# Side-chain swaps in a minibinder against a clan AA aspartic protease

The target, a clan AA aspartic protease from Thermoprotei, had the sequence: MLRLKIRLVRENRTVETLAIANSGFIGTEPEVMLPIHIAEELTLTHLSVVEYRRRALADGTIISLPTYTNALDVYAVTEDRVVGPIRTTAYVTTSRHVLLNDKLLGKLGIVCLDFGEGIWCFRDELGKKVRYTL

The starting 79-residue minibinder was: GPAELNRKFLDLFAEFDADEAEVLENIREADAEEVKGDLRFLRRLLQNTYDAFRRDPEGFDAQIFYPLRDLIRAWFASQ

Structure prediction before any mutation:
Amino acid sequence: MLRLKIRLVRENRTVETLAIANSGFIGTEPEVMLPIHIAEELTLTHLSVVEYRRRALADGTIISLPTYTNALDVYAVTEDRVVGPIRTTAYVTTSRHVLLNDKLLGKLGIVCLDFGEGIWCFRDELGKKVRYTL
Amino acid sequence: GPAELNRKFLDLFAEFDADEAEVLENIREADAEEVKGDLRFLRRLLQNTYDAFRRDPEGFDAQIFYPLRDLIRAWFASQ
Repeated sequence: MLRLKIRLVRENRTVETLAIANSGFIGTEPEVMLPIHIAEELTLTHLSVVEYRRRALADGTIISLPTYTNALDVYAVTEDRVVGPIRTTAYVTTSRHVLLNDKLLGKLGIVCLDFGEGIWCFRDELGKKVRYTL
Repeated sequence: GPAELNRKFLDLFAEFDADEAEVLENIREADAEEVKGDLRFLRRLLQNTYDAFRRDPEGFDAQIFYPLRDLIRAWFASQ
């Protein structure tokens, strides 16, 4: 499992948390799945327009999730770098995990080198440096 | 129709109130801040959705009600 520190920013609210790089979470734009408590910290319900999108889960189940389109900025945060912002669509779930989709990981320049051992690097570090899951 | 959907919303608010009271009565101190935040989020989501329905009952997509209800119920079941 690959866990990364990220920074989520909306207006004057900032949340830093661990996120799972989920290769099964794919889409056509940068997306993040958020636990309810993080969505509350970012005050997403202050966006009065309520949208729901259908998303397929890895097990084939299709669910409709509250969706806040392009509602927040995401950064990847490490000891020596902060990469971003990437404007990102948020889905709110009852899961306790923050999940990053493939397009968001790509925009953050995150390359998984060993998914099982949680080894990764930034794209500009290929062949030069490895980093480890948190 | 809209009258039936309105009744469904009111029933869901009543269900939320009852479930919320039970959760808060049994809440551990260590969990209280996060649980109360989750409750605030879910109540605002429910209220925002109901307000959208009330602004245009004939134009509101009634199929939105079911995933909202299911999200709320799933959260309470996980407590």

The site comprised a helical stretch of the target, including Ile36, His37, Glu40 and Thr45, and neighbouring strands and loops bearing Tyr52, Ile63 to Pro66, and Val92 to Thr94. The binder faced it with helices 2 and 3, and every swap below was made in the binder. All structures and binding effects were computed, not measured, and may be mistaken.

## Phe41Arg/Ile64Tyr/Pro67Ile

This mutant was predicted to bind far more weakly than the starting design. In helix 2, Phe41 had rested against target Ile36, Ala39, Glu40, Thr45 and Val92, while Ile64 and Pro67 in helix 3 met target Tyr52. The mutant could not be placed reliably. A charge in Phe41's largely nonpolar niche was a plausible cause, though not separable from the other swaps.

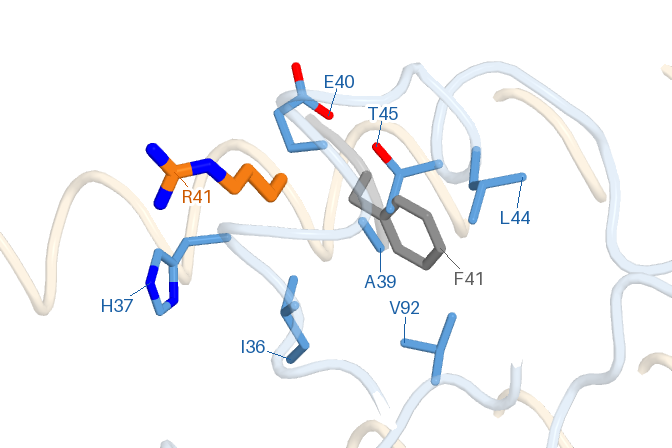
Phe41Arg near target Ile36, Glu40, Thr45 and Val92, with the old side chain gray, the new orange and target residues blue. Each close-up shows one of several predicted models, with close polar atoms joined by dashes; some don't hold up in repeat predictions, and the text doesn't count them.

## Ala74Leu

According to the model, Ala74Leu probably lowered affinity. In helix 3, alanine had only grazed target Thr94, whereas leucine packed against both it and Ile63. However, binder Asp38, Leu45 and Leu71 lost packing on target His37, Pro66 and Thr93, respectively, suggesting that the added bulk shifted the binder.

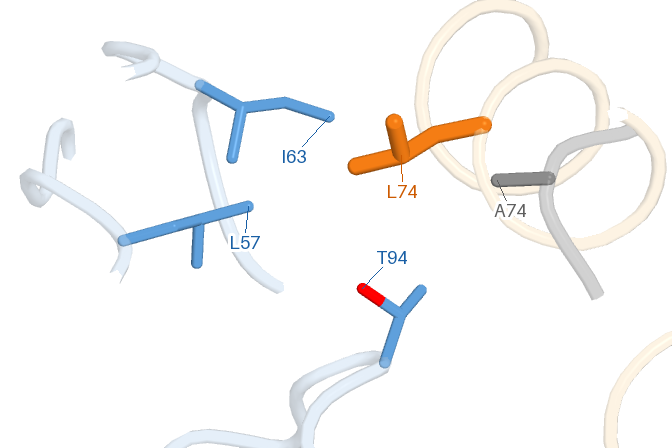
Ala74Leu beside target Leu57, Ile63 and Thr94.

## Glu34Asp

The predicted outcome was a looser binder. Glu34, in helix 2, had lain against target His37; aspartate, with the same charge but one carbon fewer, apparently fell short. The salt bridge from binder Arg44 to target Glu40 also disappeared.

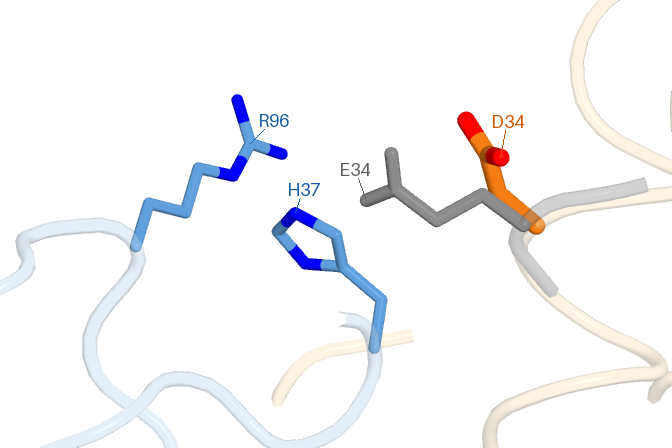
Glu34Asp near target His37 and Arg96.

## Ile64Val

Ile64Val tended to leave modelled binding unchanged. Valine still reached target Tyr52, so isoleucine's extra carbon seemed dispensable. The starting design was retained.

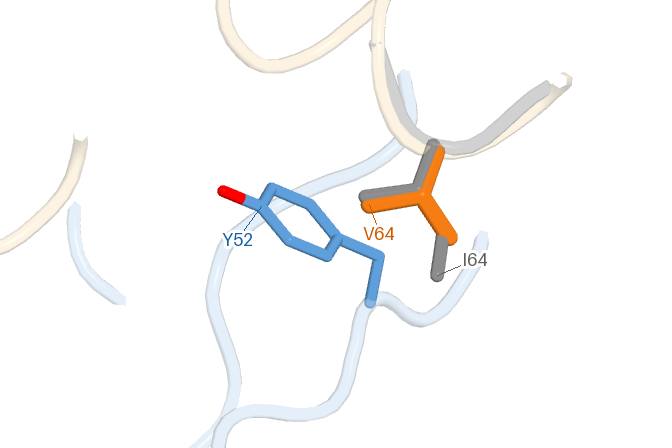
Ile64Val beside target Tyr52.

## Pro67Ser

This mutant was expected to bind more strongly and became the best design so far. Proline had packed on target Tyr52 and Ser64. Serine kept the Ser64 contact and hydrogen-bonded to its backbone, while binder Thr49 met Tyr52. The new bond may have helped, as may removing a proline, which tends to distort helices.

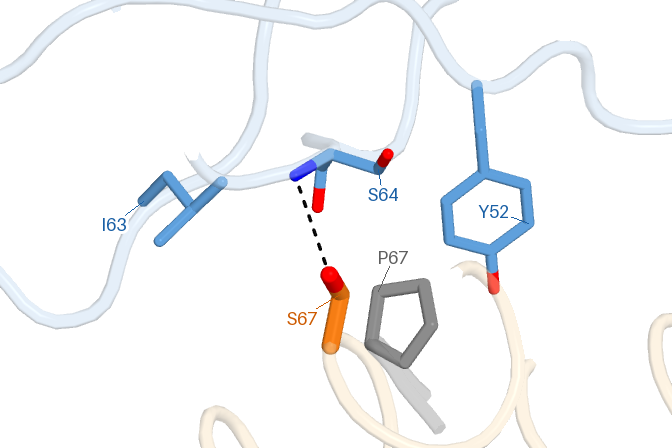
Pro67Ser near target Tyr52, Ile63 and Ser64.

## Leu71Phe

In the model, Leu71Phe probably reduced affinity relative to the Ser67 design. The helix 3 leucine had covered target Pro66, Thr93 and Thr94, and phenylalanine added Leu65 and Val92. Yet binder Asp38 and Phe41 lost packing on target His37 and Ala39, so accommodating the ring may have unsettled helix 2.

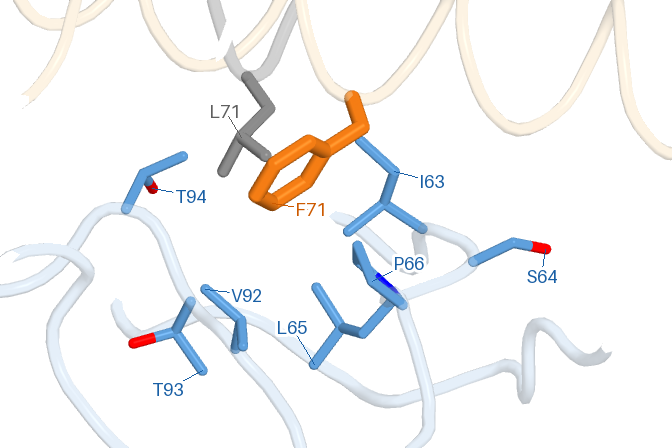
Leu71Phe among target Leu65, Pro66 and Val92 to Thr94.

## Leu71Glu

The calculation pointed to a far looser binder. Glutamate traded leucine's packing for hydrogen bonds to target Thr94, probably poor compensation for burying a charge. Binder Asp38 also lost its hold on target His37 and approached the like-charged target Glu40.

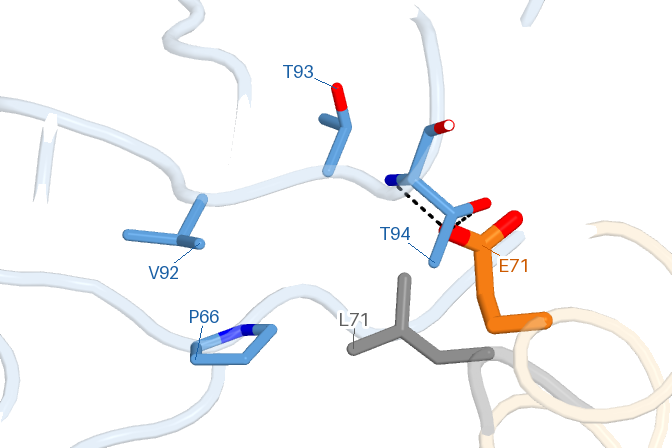
Leu71Glu near target Pro66 and Val92 to Thr94.

## Gly37Ala/Leu71Phe/Ala74Leu

Together, these swaps improved predicted binding, and all were carried forward. In helix 2, Ala37 packed on target His37 and Glu40, where glycine had merely brushed Glu40. Phe71 covered the same patch as in the single mutant but also reached target Ile36, and Leu74 met target Ile63 and Thr94.

Leu71Phe and Ala74Leu had each fared worse alone. Alanine, which favors helices, may have seated the binder so that the larger side chains fitted, but Gly37Ala was never tested separately and the gain belonged to the combination.

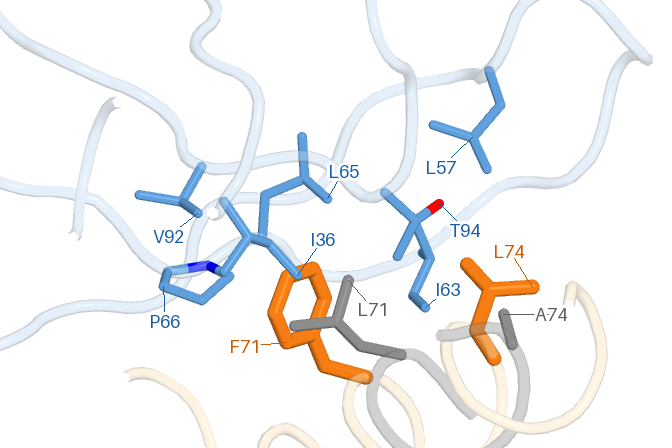
Leu71Phe and Ala74Leu among target Ile36, Ile63, Leu65, Pro66, Val92 and Thr94.

## Arg44Tyr/Ser67Pro/Leu68Val

This mutant was expected to bind far more weakly than the best design so far. In helix 2, Tyr44 exchanged arginine's hydrogen bond to target Thr45 for bonds to target Tyr68 and the backbone of Leu44 and Leu47. Pro67 and Val68 both met target Tyr52. However, binder Phe41 withdrew from target Ala39 and Glu40, and binder Asn48 lost its bond to the Thr45 backbone. Those losses, and the restored proline, may have outweighed the new bonds.

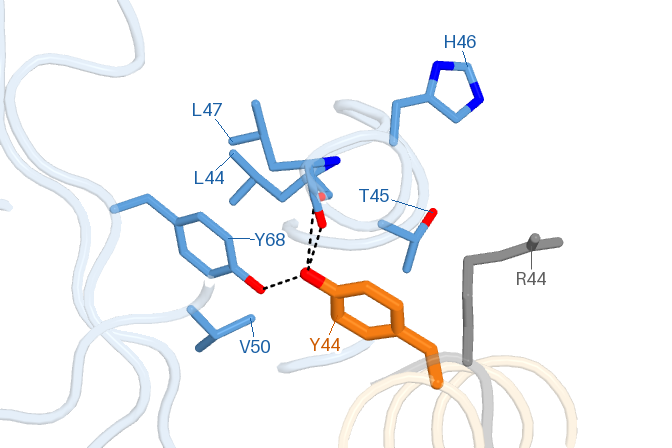
Arg44Tyr near target Leu44 to Leu47, Val50 and Tyr68.

## Glu34Lys/Asp38Lys/Phe71Trp

By the model's estimate, these swaps sharply lowered affinity. Lys34 gave up glutamate's packing on target His37 and its salt bridge to target Arg96. Lys38 lost aspartate's hydrogen bond to the His37 backbone, and Trp71 no longer touched target Leu65. Reversing the charges near His37 and Arg96 seemed unfavorable, although tryptophan could also have contributed.

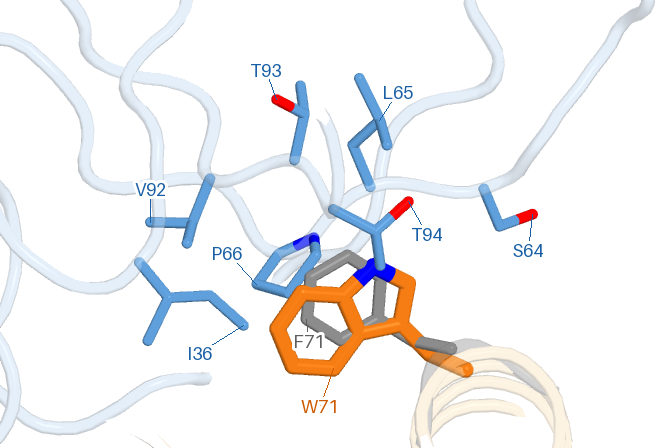
Phe71Trp among target Ile36, Leu65, Pro66 and Val92 to Thr94.

## Ala37Ser/Leu45Ile/Ser67Arg

The computed result was looser binding. Ser37 only skimmed target His37 and Glu40, and Ile45, in helix 2, lost leucine's contact with target Pro66. Arg67 lay against target Tyr52 and Ser64, but binder Ile64 left Tyr52. Thinner packing was a possible explanation, with no single swap identifiable as the cause.

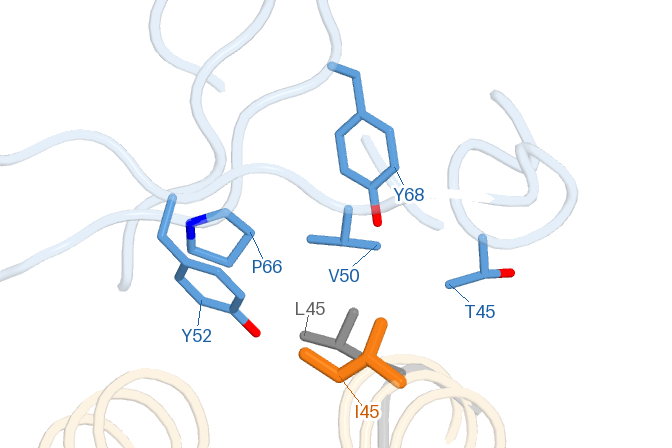
Leu45Ile near target Thr45, Tyr52, Pro66 and Tyr68.

## Glu20Lys

Glu20Lys left predicted binding about the same and was not kept. Neither side chain at this helix 1 position made lasting contact with the target, which probably explained why charge reversal was tolerated.

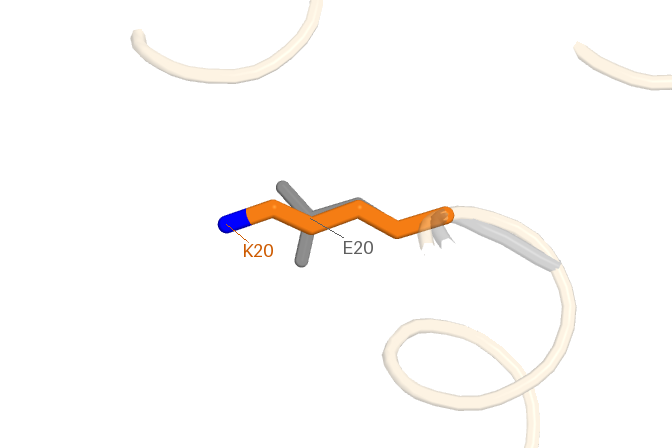
Glu20Lys, with no target residue close enough to be drawn.

## Asp11Glu

This mutant was expected to bind on par with the best design so far and was not adopted. The swap preserved the charge at another helix 1 position away from the interface.

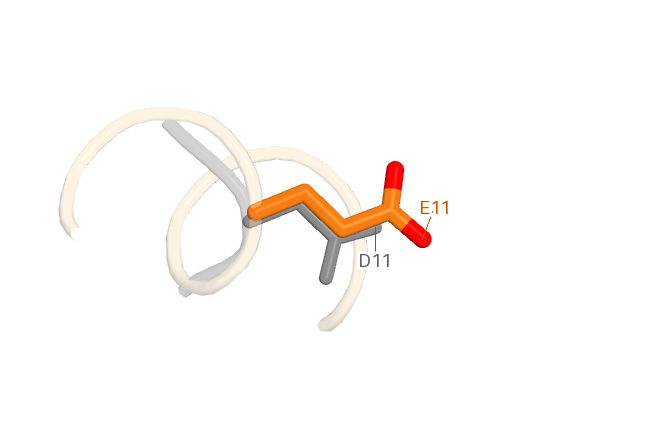
Asp11Glu, with no target residue near enough to show.

## Ser67Asn

In the model, Ser67Asn probably did not alter affinity, and serine stayed. Serine by then packed on target Tyr52 without its earlier backbone bond. Asparagine touched both Tyr52 and Ser64, a gain perhaps offset by binder Leu45 and Ile64 leaving target Pro66 and Tyr52.

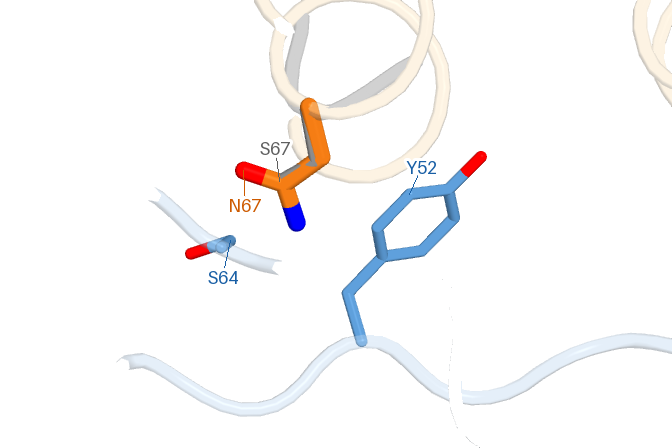
Ser67Asn beside target Tyr52 and Ser64.

## Glu34Ser

The prediction was for a much looser binder. Serine lost both the packing on target His37 and the salt bridge to target Arg96, and binder Ala37 and Asp38 also let go of His37. As with aspartate, a short side chain seemed unable to secure this end of helix 2.

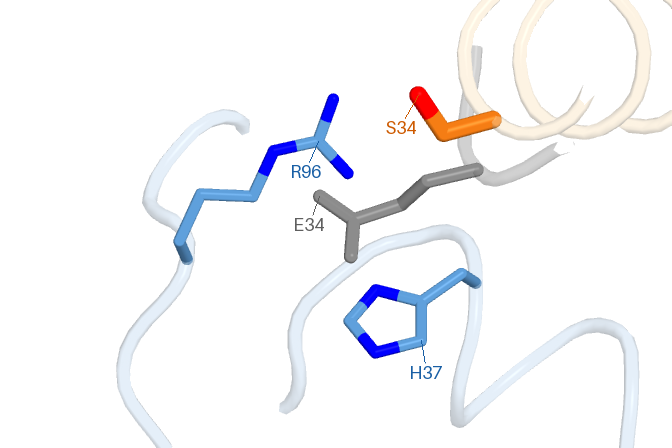
Glu34Ser near target His37 and Arg96.

## Leu42Val

Leu42Val greatly worsened modelled binding. Leucine, in helix 2, had packed against target Ile36, which valine scarcely reached. The salt bridge from binder Arg40 to target Glu40 also broke. Valine's shorter reach and poorer helix propensity may both have mattered.

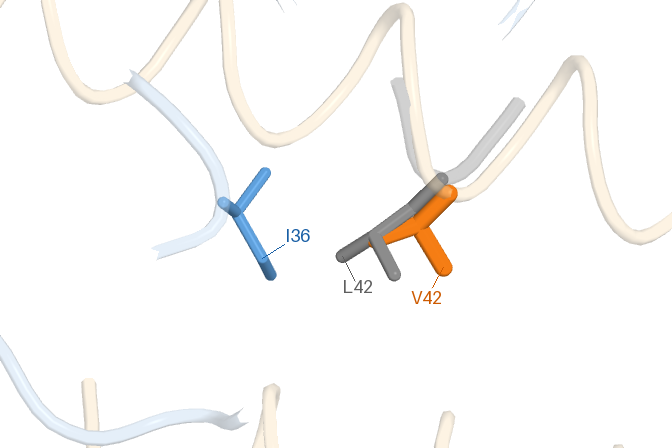
Leu42Val beside target Ile36.

## Glu34Trp/Phe41Tyr/Asp70Phe

This mutant was predicted to bind far more weakly. Trp34 still met target His37 but could not pair with Arg96. Tyr41 hydrogen-bonded to target Tyr68 while losing phenylalanine's contacts with Ala39 and Glu40. In helix 3, Phe70 packed on target Ile63, which aspartate had hardly touched. Binder Arg40 lost its salt bridge, and the new aromatic contacts apparently could not make up for the losses.

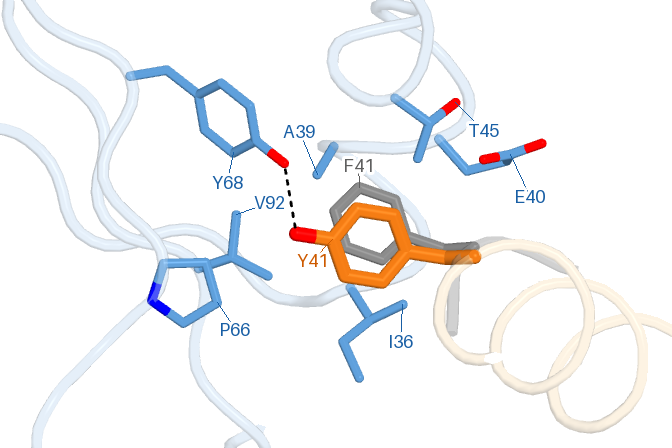
Phe41Tyr among target Ile36, Ala39, Glu40, Thr45, Tyr68 and Val92.

## Trp75Tyr

According to the model, Trp75Tyr probably raised affinity, and it became the best design so far. Both rings, in helix 3, packed on target Ile36 and Thr94, and binder Leu45 lost contact with target Pro66. The contacts therefore did not explain the gain.

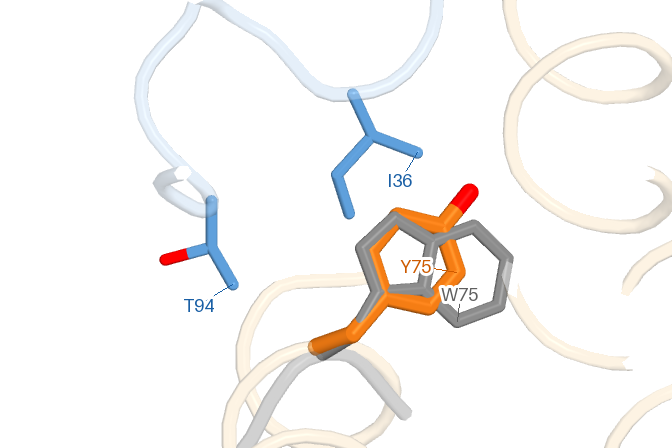
Trp75Tyr beside target Ile36 and Thr94.

## Arg40Lys/Leu42Ile/Phe71Arg

The predicted outcome was far looser binding than that of the Tyr75 design, and no dependable arrangement of the complex emerged. The swaps altered the partner of target Glu40, a contact with target Ile36, and the ring covering target Pro66 and Val92. Burying arginine at position 71 was a likely liability, echoing Leu71Glu, but its effect was not isolated.

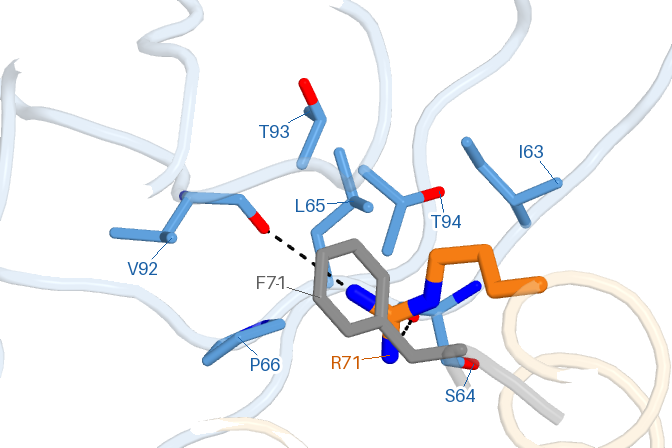
Phe71Arg near target Ile63 to Pro66 and Val92 to Thr94.

## The resulting design and what the target favored

The best design overall carried Gly37Ala/Pro67Ser/Leu71Phe/Ala74Leu/Trp75Tyr. It was predicted to bind far better than the starting design, with a confidently modelled interface.

Its sequence was: GPAELNRKFLDLFAEFDADEAEVLENIREADAEEVKADLRFLRRLLQNTYDAFRRDPEGFDAQIFYSLRDFIRLYFASQ

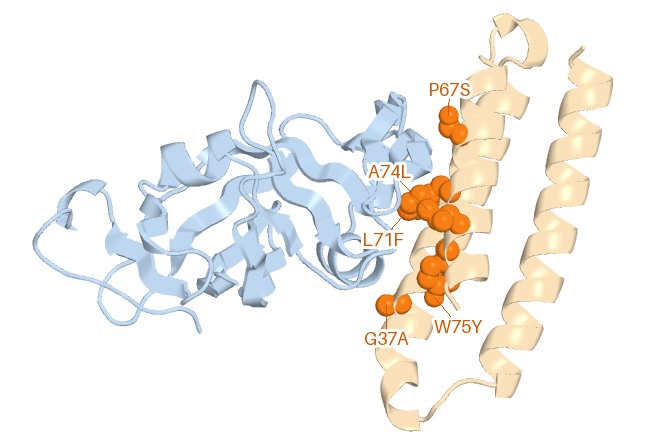
The final complex, with the target pale blue, the binder pale orange and the changed side chains as orange spheres.

The predictions favored a nonpolar core around target Ile36, Pro66 and Val92, supplied by binder Phe41, Leu42 and Phe71 and flanked by Leu74 and Tyr75. Leucine outperformed valine at binder position 42, and tyrosine outperformed tryptophan at 75. Phe71 and Leu74 helped only when introduced together with Ala37.

Around this core, the favored design placed binder Glu34 against target His37, Asp38 at the His37 backbone, Arg40 opposite target Glu40, and Arg44 and Asn48 at target Thr45. Near target Tyr52, binder position 64 accepted isoleucine or valine, and position 67 suited a small polar residue. The helix 1 swaps made little difference.

The predictions argued against shortening binder Glu34 or Leu42, keeping proline at 67, and placing charge at 71 or, less certainly, at 41. Added bulk or hydrogen bonds were generally not favored when they came at the expense of helix 2's contacts with target His37 to Glu40.